This site asks a binder to handle opposite charges close together. One side is rich in lysine and arginine, the other carries aspartates, and both mix in hydrophobic side chains and loop backbone that can accept or donate hydrogen bonds. The target is a HigB family toxin from a type II toxin-antitoxin system of Alphaproteobacteria, and the binder is an antibody Fv. Every structure and binding effect described here is computed rather than measured.

Target sequence: MRVIARNVLLTYARVHAETAIPLERWYRLVRAANWTSMDDIRRAAPKSKVLNRDRIRFEVAGGDYRLIAAFDFRRQIAFVKFIGTHAEYDAIDALTVARF

Starting Fv: VH: QVQLTESGPGLVAPSQSLSITCTVSGFSLTSSSVHWVRQPPGKGLEWLVVIYGNGSTAYNSALKSRLSISKDNSKSQVFLKMNSLQTDDTAMYYCARGRHLGYWGQGTTLTVSS VL: DIELTQSPATLSVTPGDSVSLSCRASQSIVENLHWYQQKSHESPRLLIKYADELASGIPSRFSGSGSGTDFTLSINSVETEDFGMYFCQQNFDGSLTFGGGTKLEIK

Predicted structure:
Amino acid sequence: MRVIARNVLLTYARVHAETAIPLERWYRLVRAANWTSMDDIRRAAPKSKVLNRDRIRFEVAGGDYRLIAAFDFRRQIAFVKFIGTHAEYDAIDALTVARF
Amino acid sequence: QVQLTESGPGLVAPSQSLSITCTVSGFSLTSSSVHWVRQPPGKGLEWLVVIYGNGSTAYNSALKSRLSISKDNSKSQVFLKMNSLQTDDTAMYYCARGRHLGYWGQGTTLTVSS
Amino acid sequence: DIELTQSPATLSVTPGDSVSLSCRASQSIVENLHWYQQKSHESPRLLIKYADELASGIPSRFSGSGSGTDFTLSINSVETEDFGMYFCQQNFDGSLTFGGGTKLEIK
């Protein structure tokens, strides 16, 4: 699937070095995938949580970080909407956040 | 510390309007959603409405014609208005924060009676 | 709207019993199911979020399971403080709905 945008992940990892390897792993997983449903994503990332029809929250770096992506399965696109600590994630509105 | 506090009129006559305020602290209304939920005496919980951090809203479809929600981000206040009150609108009214309602106010009682 | 059906309506138990409460959704909500406890004269308290995540400060005797349409709240060894109302809630499809509740009462 296409990831919009990889540069968001690289920029975040520059400031939060401990996320560099986990975010690259997440990127490669999504890039190589051809998921057609949230169930496909859940099988590949069992610790993820589906937030609604198109948004899913991932755990990154041993659960210290959260990533929210919106998926368009028909167009095969993943849109990164949020990256932050679990404390920052608890403070934001996961269904409407659009930091990217 | 996250806190929510409801304030309202307590007693209202039928056919009149309810106006209640949720005052919040410990979080920003620009990044968190606030919900209104009511509970008639001895009954279950009924969701009414949400206002999201970006100002978008969603309403309980059965009550949408009588409800409106707004907020003042700088005053940390969320406002609920409900028109055409009937006696079966008598309930405890709560405001709550977040998608999974992790923080609740103490509630304010509304009695609709002549 | 997505309807939630809770069963049983009332569950009478002795402290120390282990119990399970059921919540069934009218359509798949994947894992967008949350559980609340409400004691007399109190506001609801979040117990479980996203079907199986224990909320902060909740004792480990509470656990949740399920996905799709069938969800369970489990209490391992009920304590006297656990008696009260239990509600499930979904927020999958842009609206929120609560189940009708299960009353957990002392036998």

Binder residues carry HC (heavy chain) or LC (light chain), numbered sequentially along each chain; residues without a prefix are the target's. Each variant is built on the incumbent, the best design so far, and compared with it.

At the start, the light chain covers the target's K49–R53 loop, with salt bridges to R42, K49, R53 and R57. The heavy chain lies mostly along A91–T96.

## Variant 1

Here's the takeaway for HC S31L: predicted binding holds steady. The CDR-H1 serine only grazes target A91, I92 and D93. With leucine, the position forms a backbone-to-backbone hydrogen bond with D93, which brings no evident gain. The serine stays.

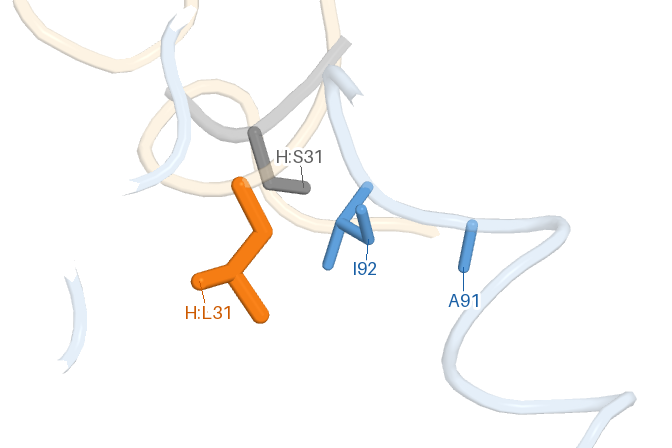
HC S31L near target A91 and I92, with the old side chain gray, the new one orange and target residues blue. The close-ups each come from a single predicted structure, whose polar contacts are dashed; the text counts only contacts that most of the models share.

## Variant 2

The model says HC S31R, HC R99Y and LC N32Y together greatly weaken the interface. HC R99 and LC N32 originally hydrogen-bond to the backbone of L51 and V50, respectively. Tyrosines may be too bulky to preserve those bonds, but the variant has no reliable pose, and no single edit can be blamed.

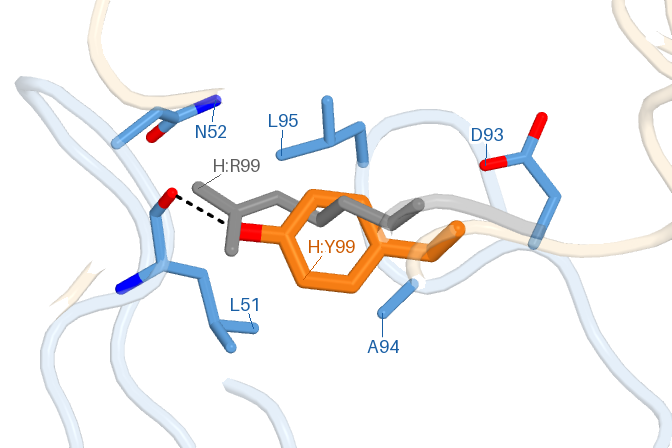
HC R99Y with target L51, N52 and D93–L95.

## Variant 3

According to the prediction, the LC V30R and LC E31Y variant binds far worse than the incumbent. In CDR-L1, the valine rests against V50, while the glutamate pairs with R42 and leans on K49. The new placement is uncertain, though adding positive charge and bulk beside a basic patch is a plausible problem.

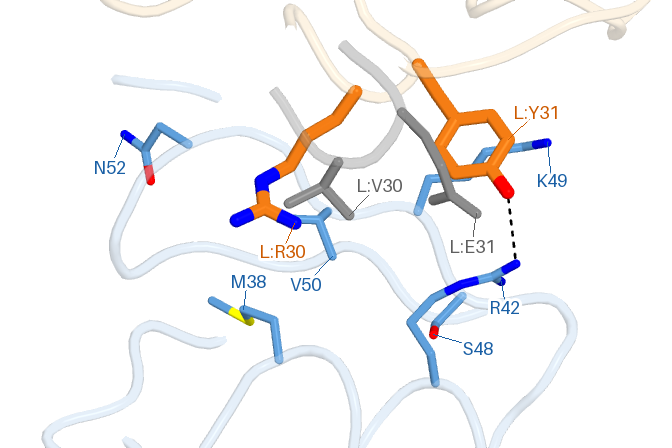
LC V30R and LC E31Y among target M38, R42, K49 and V50.

## Variant 4

For LC V30I, the takeaway is that predicted binding holds steady. Isoleucine meets V50 as valine does, and LC N32 picks up a hydrogen bond to the L51 backbone. An extra methylene apparently fits but earns nothing, so the edit is dropped.

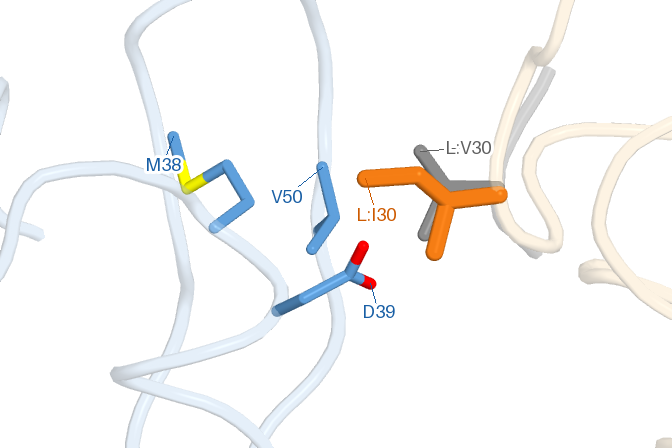
LC V30I beside target M38, D39 and V50.

## Variant 5

The model says HC S32K, HC Y52R and LC F92L weaken the interface. They replace a serine bonded to the A91 backbone, a tyrosine lying against D93 and T96, and a phenylalanine against N52. Positive charges might seem suited to the nearby aspartates, but no dependable pose emerges, and the loss cannot be divided among the edits.

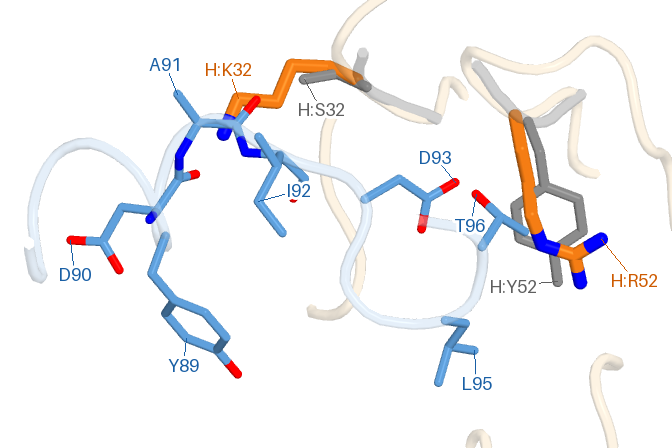
HC Y52R and HC S32K laid onto the earlier design's pose, near target Y89–D93, L95 and T96.

## Variant 6

The variant with HC S31E, HC Y52K and LC E31R is predicted to bind far worse than the incumbent. It puts an acid where serine brushes D93, removes the ring against D93 and T96, and reverses the charge facing R42. Like-charge repulsion is a reasonable guess, with no trustworthy structure to confirm it.

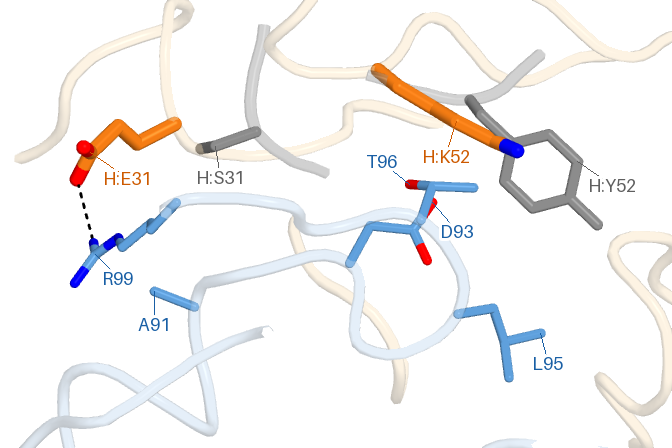
HC Y52K and HC S31E with target A91, D93, L95 and T96.

## Variant 7

Here's the takeaway for HC S33D with LC F92L: predicted binding deteriorates sharply. HC S33 sits at the edge of D93, where another aspartate could be repelled, and leucine removes the ring against N52. The complex cannot be modelled with confidence, and either edit could be responsible.

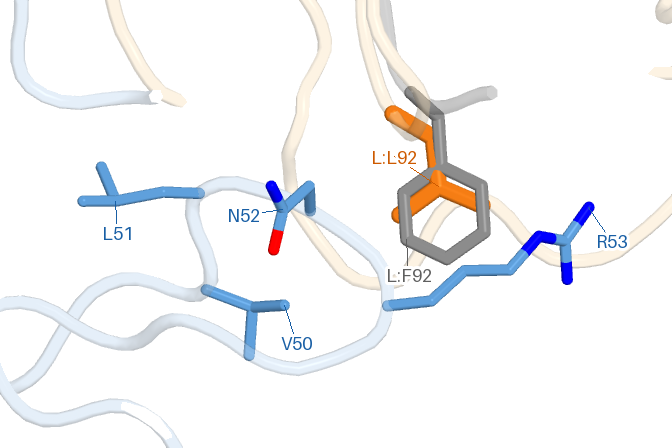
LC F92L beside target V50–R53.

## Variant 8

The model says HC R99L, HC G102E and LC V30A leave the interface about as strong as before. In CDR-H3, HC L99 trades arginine's bond to the L51 backbone for hydrophobic contact with L95, and HC E102 skims D90 where glycine had no steady partner. LC A30 still reaches V50, and LC N32 adds a bond to the L51 backbone. The arginine seems replaceable in this company, but the incumbent stays.

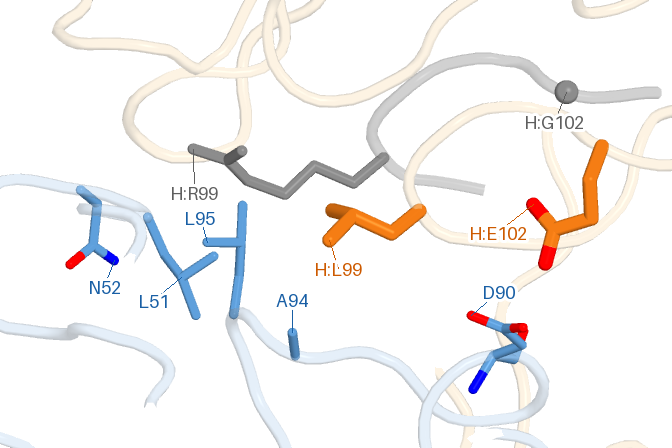
HC R99L and HC G102E with target L51, N52, D90, A94 and L95.

## Variant 9

According to the prediction, the LC F92S variant binds worse than the incumbent. This edit isolates the CDR-L3 ring that lies against N52. With serine the pose becomes uncertain, suggesting that the broad aromatic surface helps seat the antibody.

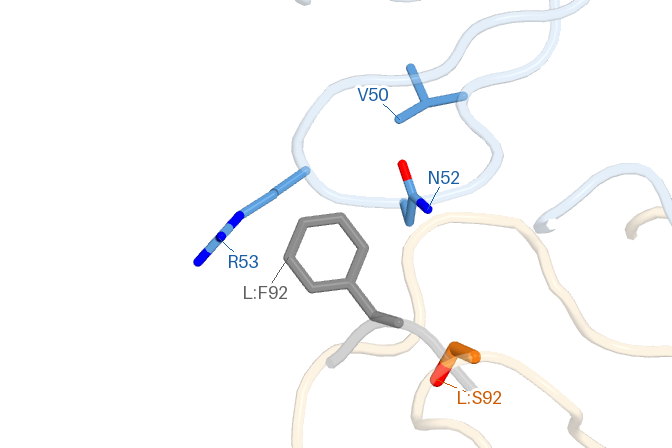
LC F92S near target V50, N52 and R53.

## Variant 10

For LC F92N, the takeaway is that predicted binding deteriorates severely. An amide could in principle hydrogen-bond to N52, yet no credible pose replaces the ring's contact. Polarity seems a poor substitute for aromatic surface here, although the contacts do not explain why asparagine fares worse than serine.

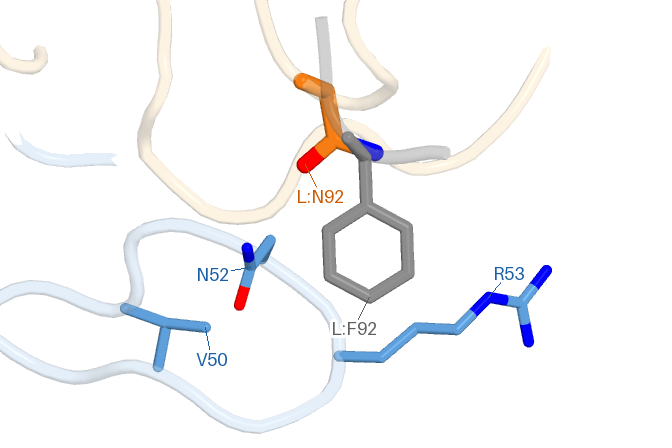
LC F92N near target V50, N52 and R53.

## Variant 11

The model says HC G53D with LC Y50F leaves the interface essentially intact. In CDR-H2, glycine's glancing contact with D93 gives way to an aspartate hydrogen bond with T96. LC F50 covers K49 and L51 as tyrosine does, so the hydroxyl looks dispensable. Neither edit is kept.

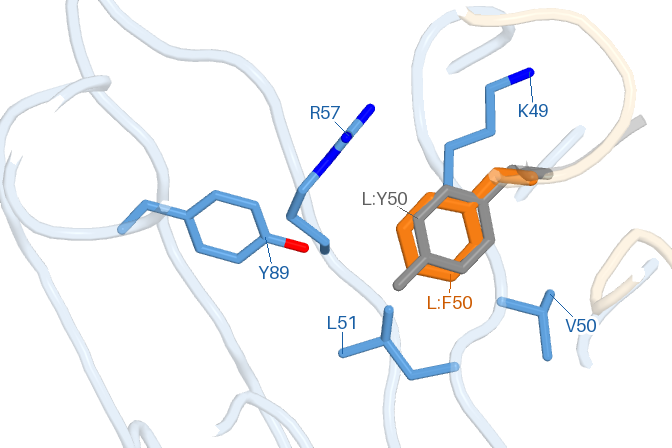
LC Y50F with target K49–L51, R57 and Y89.

## Variant 12

The HC R97D and LC N32D variant is predicted to bind worse than the incumbent. The first edit reverses a charge at the fringe of D90 and A91. The second removes the side-chain hydrogen-bond donor from a residue bonded to the V50 backbone. Either could hurt, and the pose is too doubtful to separate them.

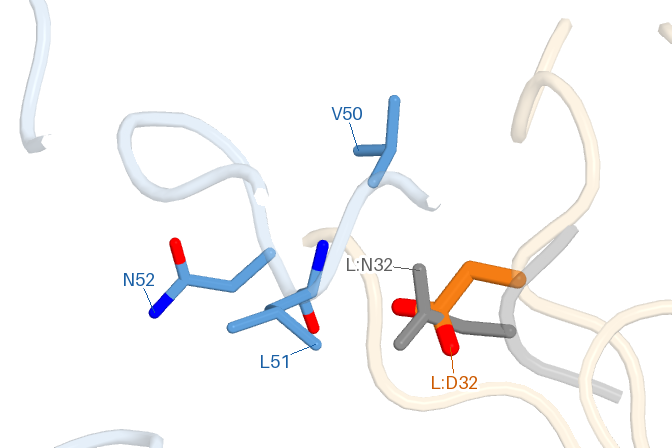
LC N32D beside target V50, L51 and N52.

## Variant 13

Here's the takeaway for LC E31N: predicted binding improves greatly. Glutamate forms a salt bridge with R42 and touches K49; asparagine lies against R42 and hydrogen-bonds to the backbone of S48 and V50. A short amide, able to donate as well as accept, probably suits this loop better than an exposed charge pair does.

Elsewhere, HC S31 takes over the A91 backbone bond from HC S32, HC Y52 gains L95, and HC N54 meets T96. LC D93 loses its salt bridge with R53. This variant becomes the incumbent.

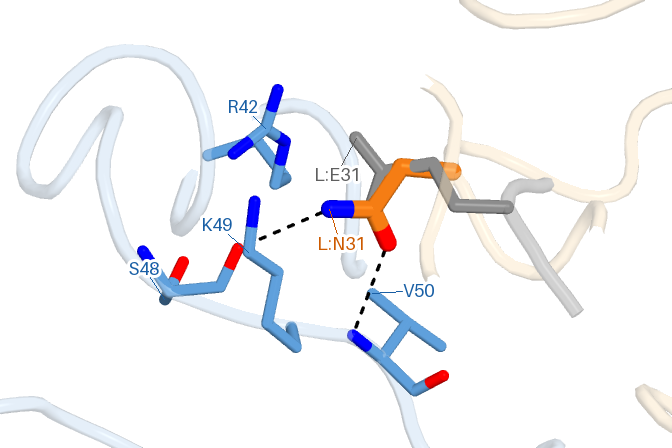
LC E31N with target R42, S48, K49 and V50.

## Variant 14

The model says LC V30Y with LC F92Y strengthens the interface. In the incumbent, LC V30 touches M38, D39, R42 and V50; tyrosine concentrates on hydrophobic M38 and V50. LC F92 spans V50, N52 and R53, with a main-chain bond to R53; tyrosine lies along L51 and N52 and also bonds to the R53 backbone.

The pose shifts: HC S31 loses its bonds to A91 and D93, HC G53 and HC N54 bond backbone to backbone with A91, and HC Y52 moves from L95 to I92. Aromatic coverage on both sides of the loop may help, but the credit is shared. Both edits carry forward.

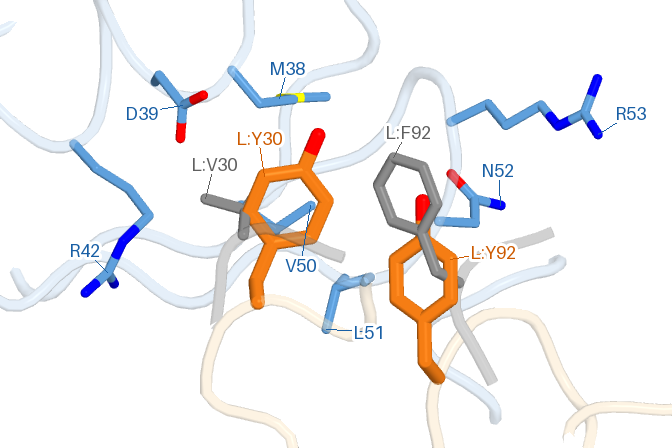
LC V30Y and LC F92Y with target M38, D39, R42 and V50–R53.

## Variant 15

According to the prediction, the HC R99H and HC G102D variant binds worse than the incumbent. HC R99 now bonds to the backbone of Y89 and I92 and leans on Y89, whereas histidine rests against A94. HC D102 brings negative charge close to D90, where glycine had no steady contact. The pose moves and CDR-H2 loses its A91 bonds, despite gaining others nearby. Repulsion may contribute, though the longer glutamate was tolerated in variant 8.

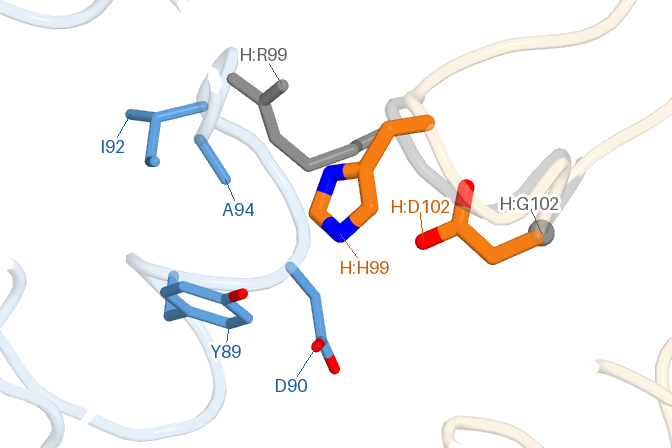
HC R99H and HC G102D near target Y89, D90, I92 and A94, with the old binder laid onto the new pose.

## Variant 16

For HC T30S, LC Y50D and LC Y92G, the takeaway is that predicted binding deteriorates. HC S30 loses threonine's faint contact with A91. LC D50 stays against K49 and adds a salt bridge with R57. LC G92 merely skirts L51 and L95, giving up the ring's contacts and the R53 bond. In the shifted pose, HC R99 engages D90 while CDR-H2 releases A91. The missing ring is a likely cause, given variants 9 and 10.

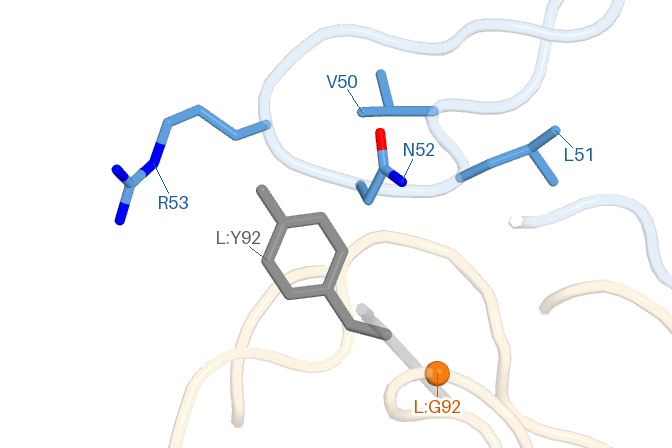
LC Y92G beside target V50–R53.

## Variant 17

The model says HC N54D leaves the strength of the interface about unchanged. Both residues touch I92 and bond to A91 through the main chain, which probably explains why swapping amide for acid matters so little. The incumbent stays.

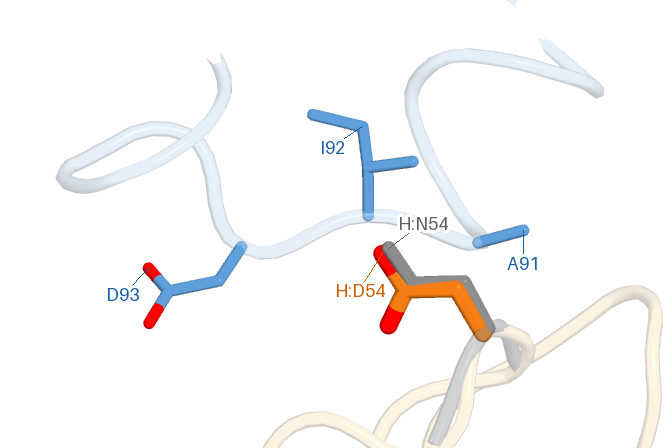
HC N54D near target A91, I92 and D93.

## Variant 18

The variant with HC G53A, HC N54D and HC R99H is predicted to bind better than the incumbent. HC A53 leaves glycine's A91 bond to lie against D93 and bond to it through backbone. HC D54 moves from A91 and I92 to T96. HC H99 exchanges arginine's Y89 and I92 bonds for contact with L95.

As the pose shifts, HC S31 regains A91 and D93, HC Y52 trades I92 and D93 for L95, and LC E53 loses a salt bridge with K49. Since HC N54D alone is neutral and HC R99H also appears in a weaker variant, the gain may depend on the alanine or on the combination. All three edits are kept.

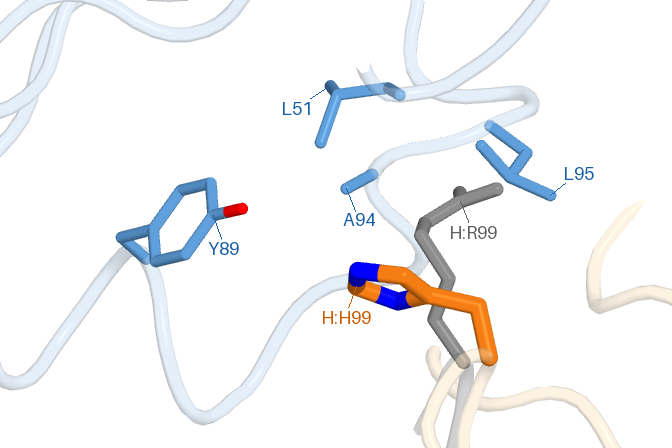
HC R99H with target L51, Y89, A94 and L95, the old binder laid onto the new pose.

## What the target wants

The best design is variant 18, which combines LC V30Y, E31N and F92Y with HC G53A, N54D and R99H. It is predicted to bind far better than the start, with a confidently modelled interface.

Final Fv: VH: QVQLTESGPGLVAPSQSLSITCTVSGFSLTSSSVHWVRQPPGKGLEWLVVIYADGSTAYNSALKSRLSISKDNSKSQVFLKMNSLQTDDTAMYYCARGHHLGYWGQGTTLTVSS VL: DIELTQSPATLSVTPGDSVSLSCRASQSIYNNLHWYQQKSHESPRLLIKYADELASGIPSRFSGSGSGTDFTLSINSVETEDFGMYFCQQNYDGSLTFGGGTKLEIK

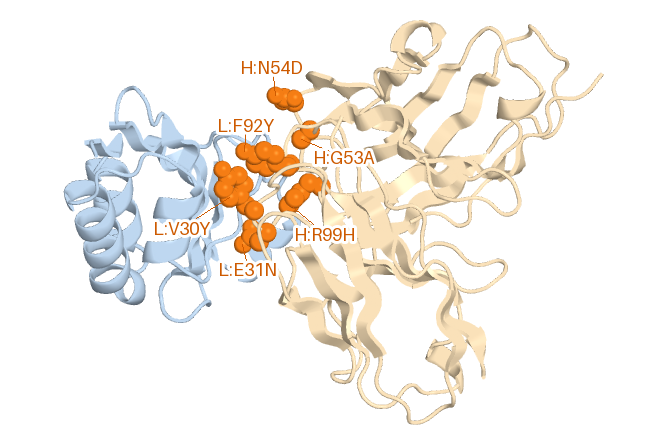
The final complex, with the target pale blue, the binder pale orange and side chains that differ from the start as orange spheres.

On the basic side, the predictions favor short amides at LC 31 and LC 32 that hydrogen-bond to the backbone of S48, V50 and L51. Rings surround them: LC Y30 against M38, D39 and V50, LC Y50 against K49 and L51, and LC Y92 against V50, N52 and R53. The amide at LC 31 and a ring at LC 92 have the clearest single-edit support. Acids remain at LC 52 and LC 53, paired with K49 and R57.

On the acidic side, the favored design again relies on backbone bonds, from HC S31 to A91 and D93, HC A53 to D93, and HC R97 to D90. HC Y52 and HC H99 cover L95, while HC Y52 and HC D54 meet T96.

The predictions argue against small or polar replacements for the LC 92 ring. More tentatively, because these edits came in groups, they disfavor arginine at LC 30 or LC 31, basic residues in place of HC Y52, and aspartate at LC 32, HC 33, HC 97 or HC 102. Charged as this surface is, they favor fitting its backbone and hydrophobic patches over collecting salt bridges.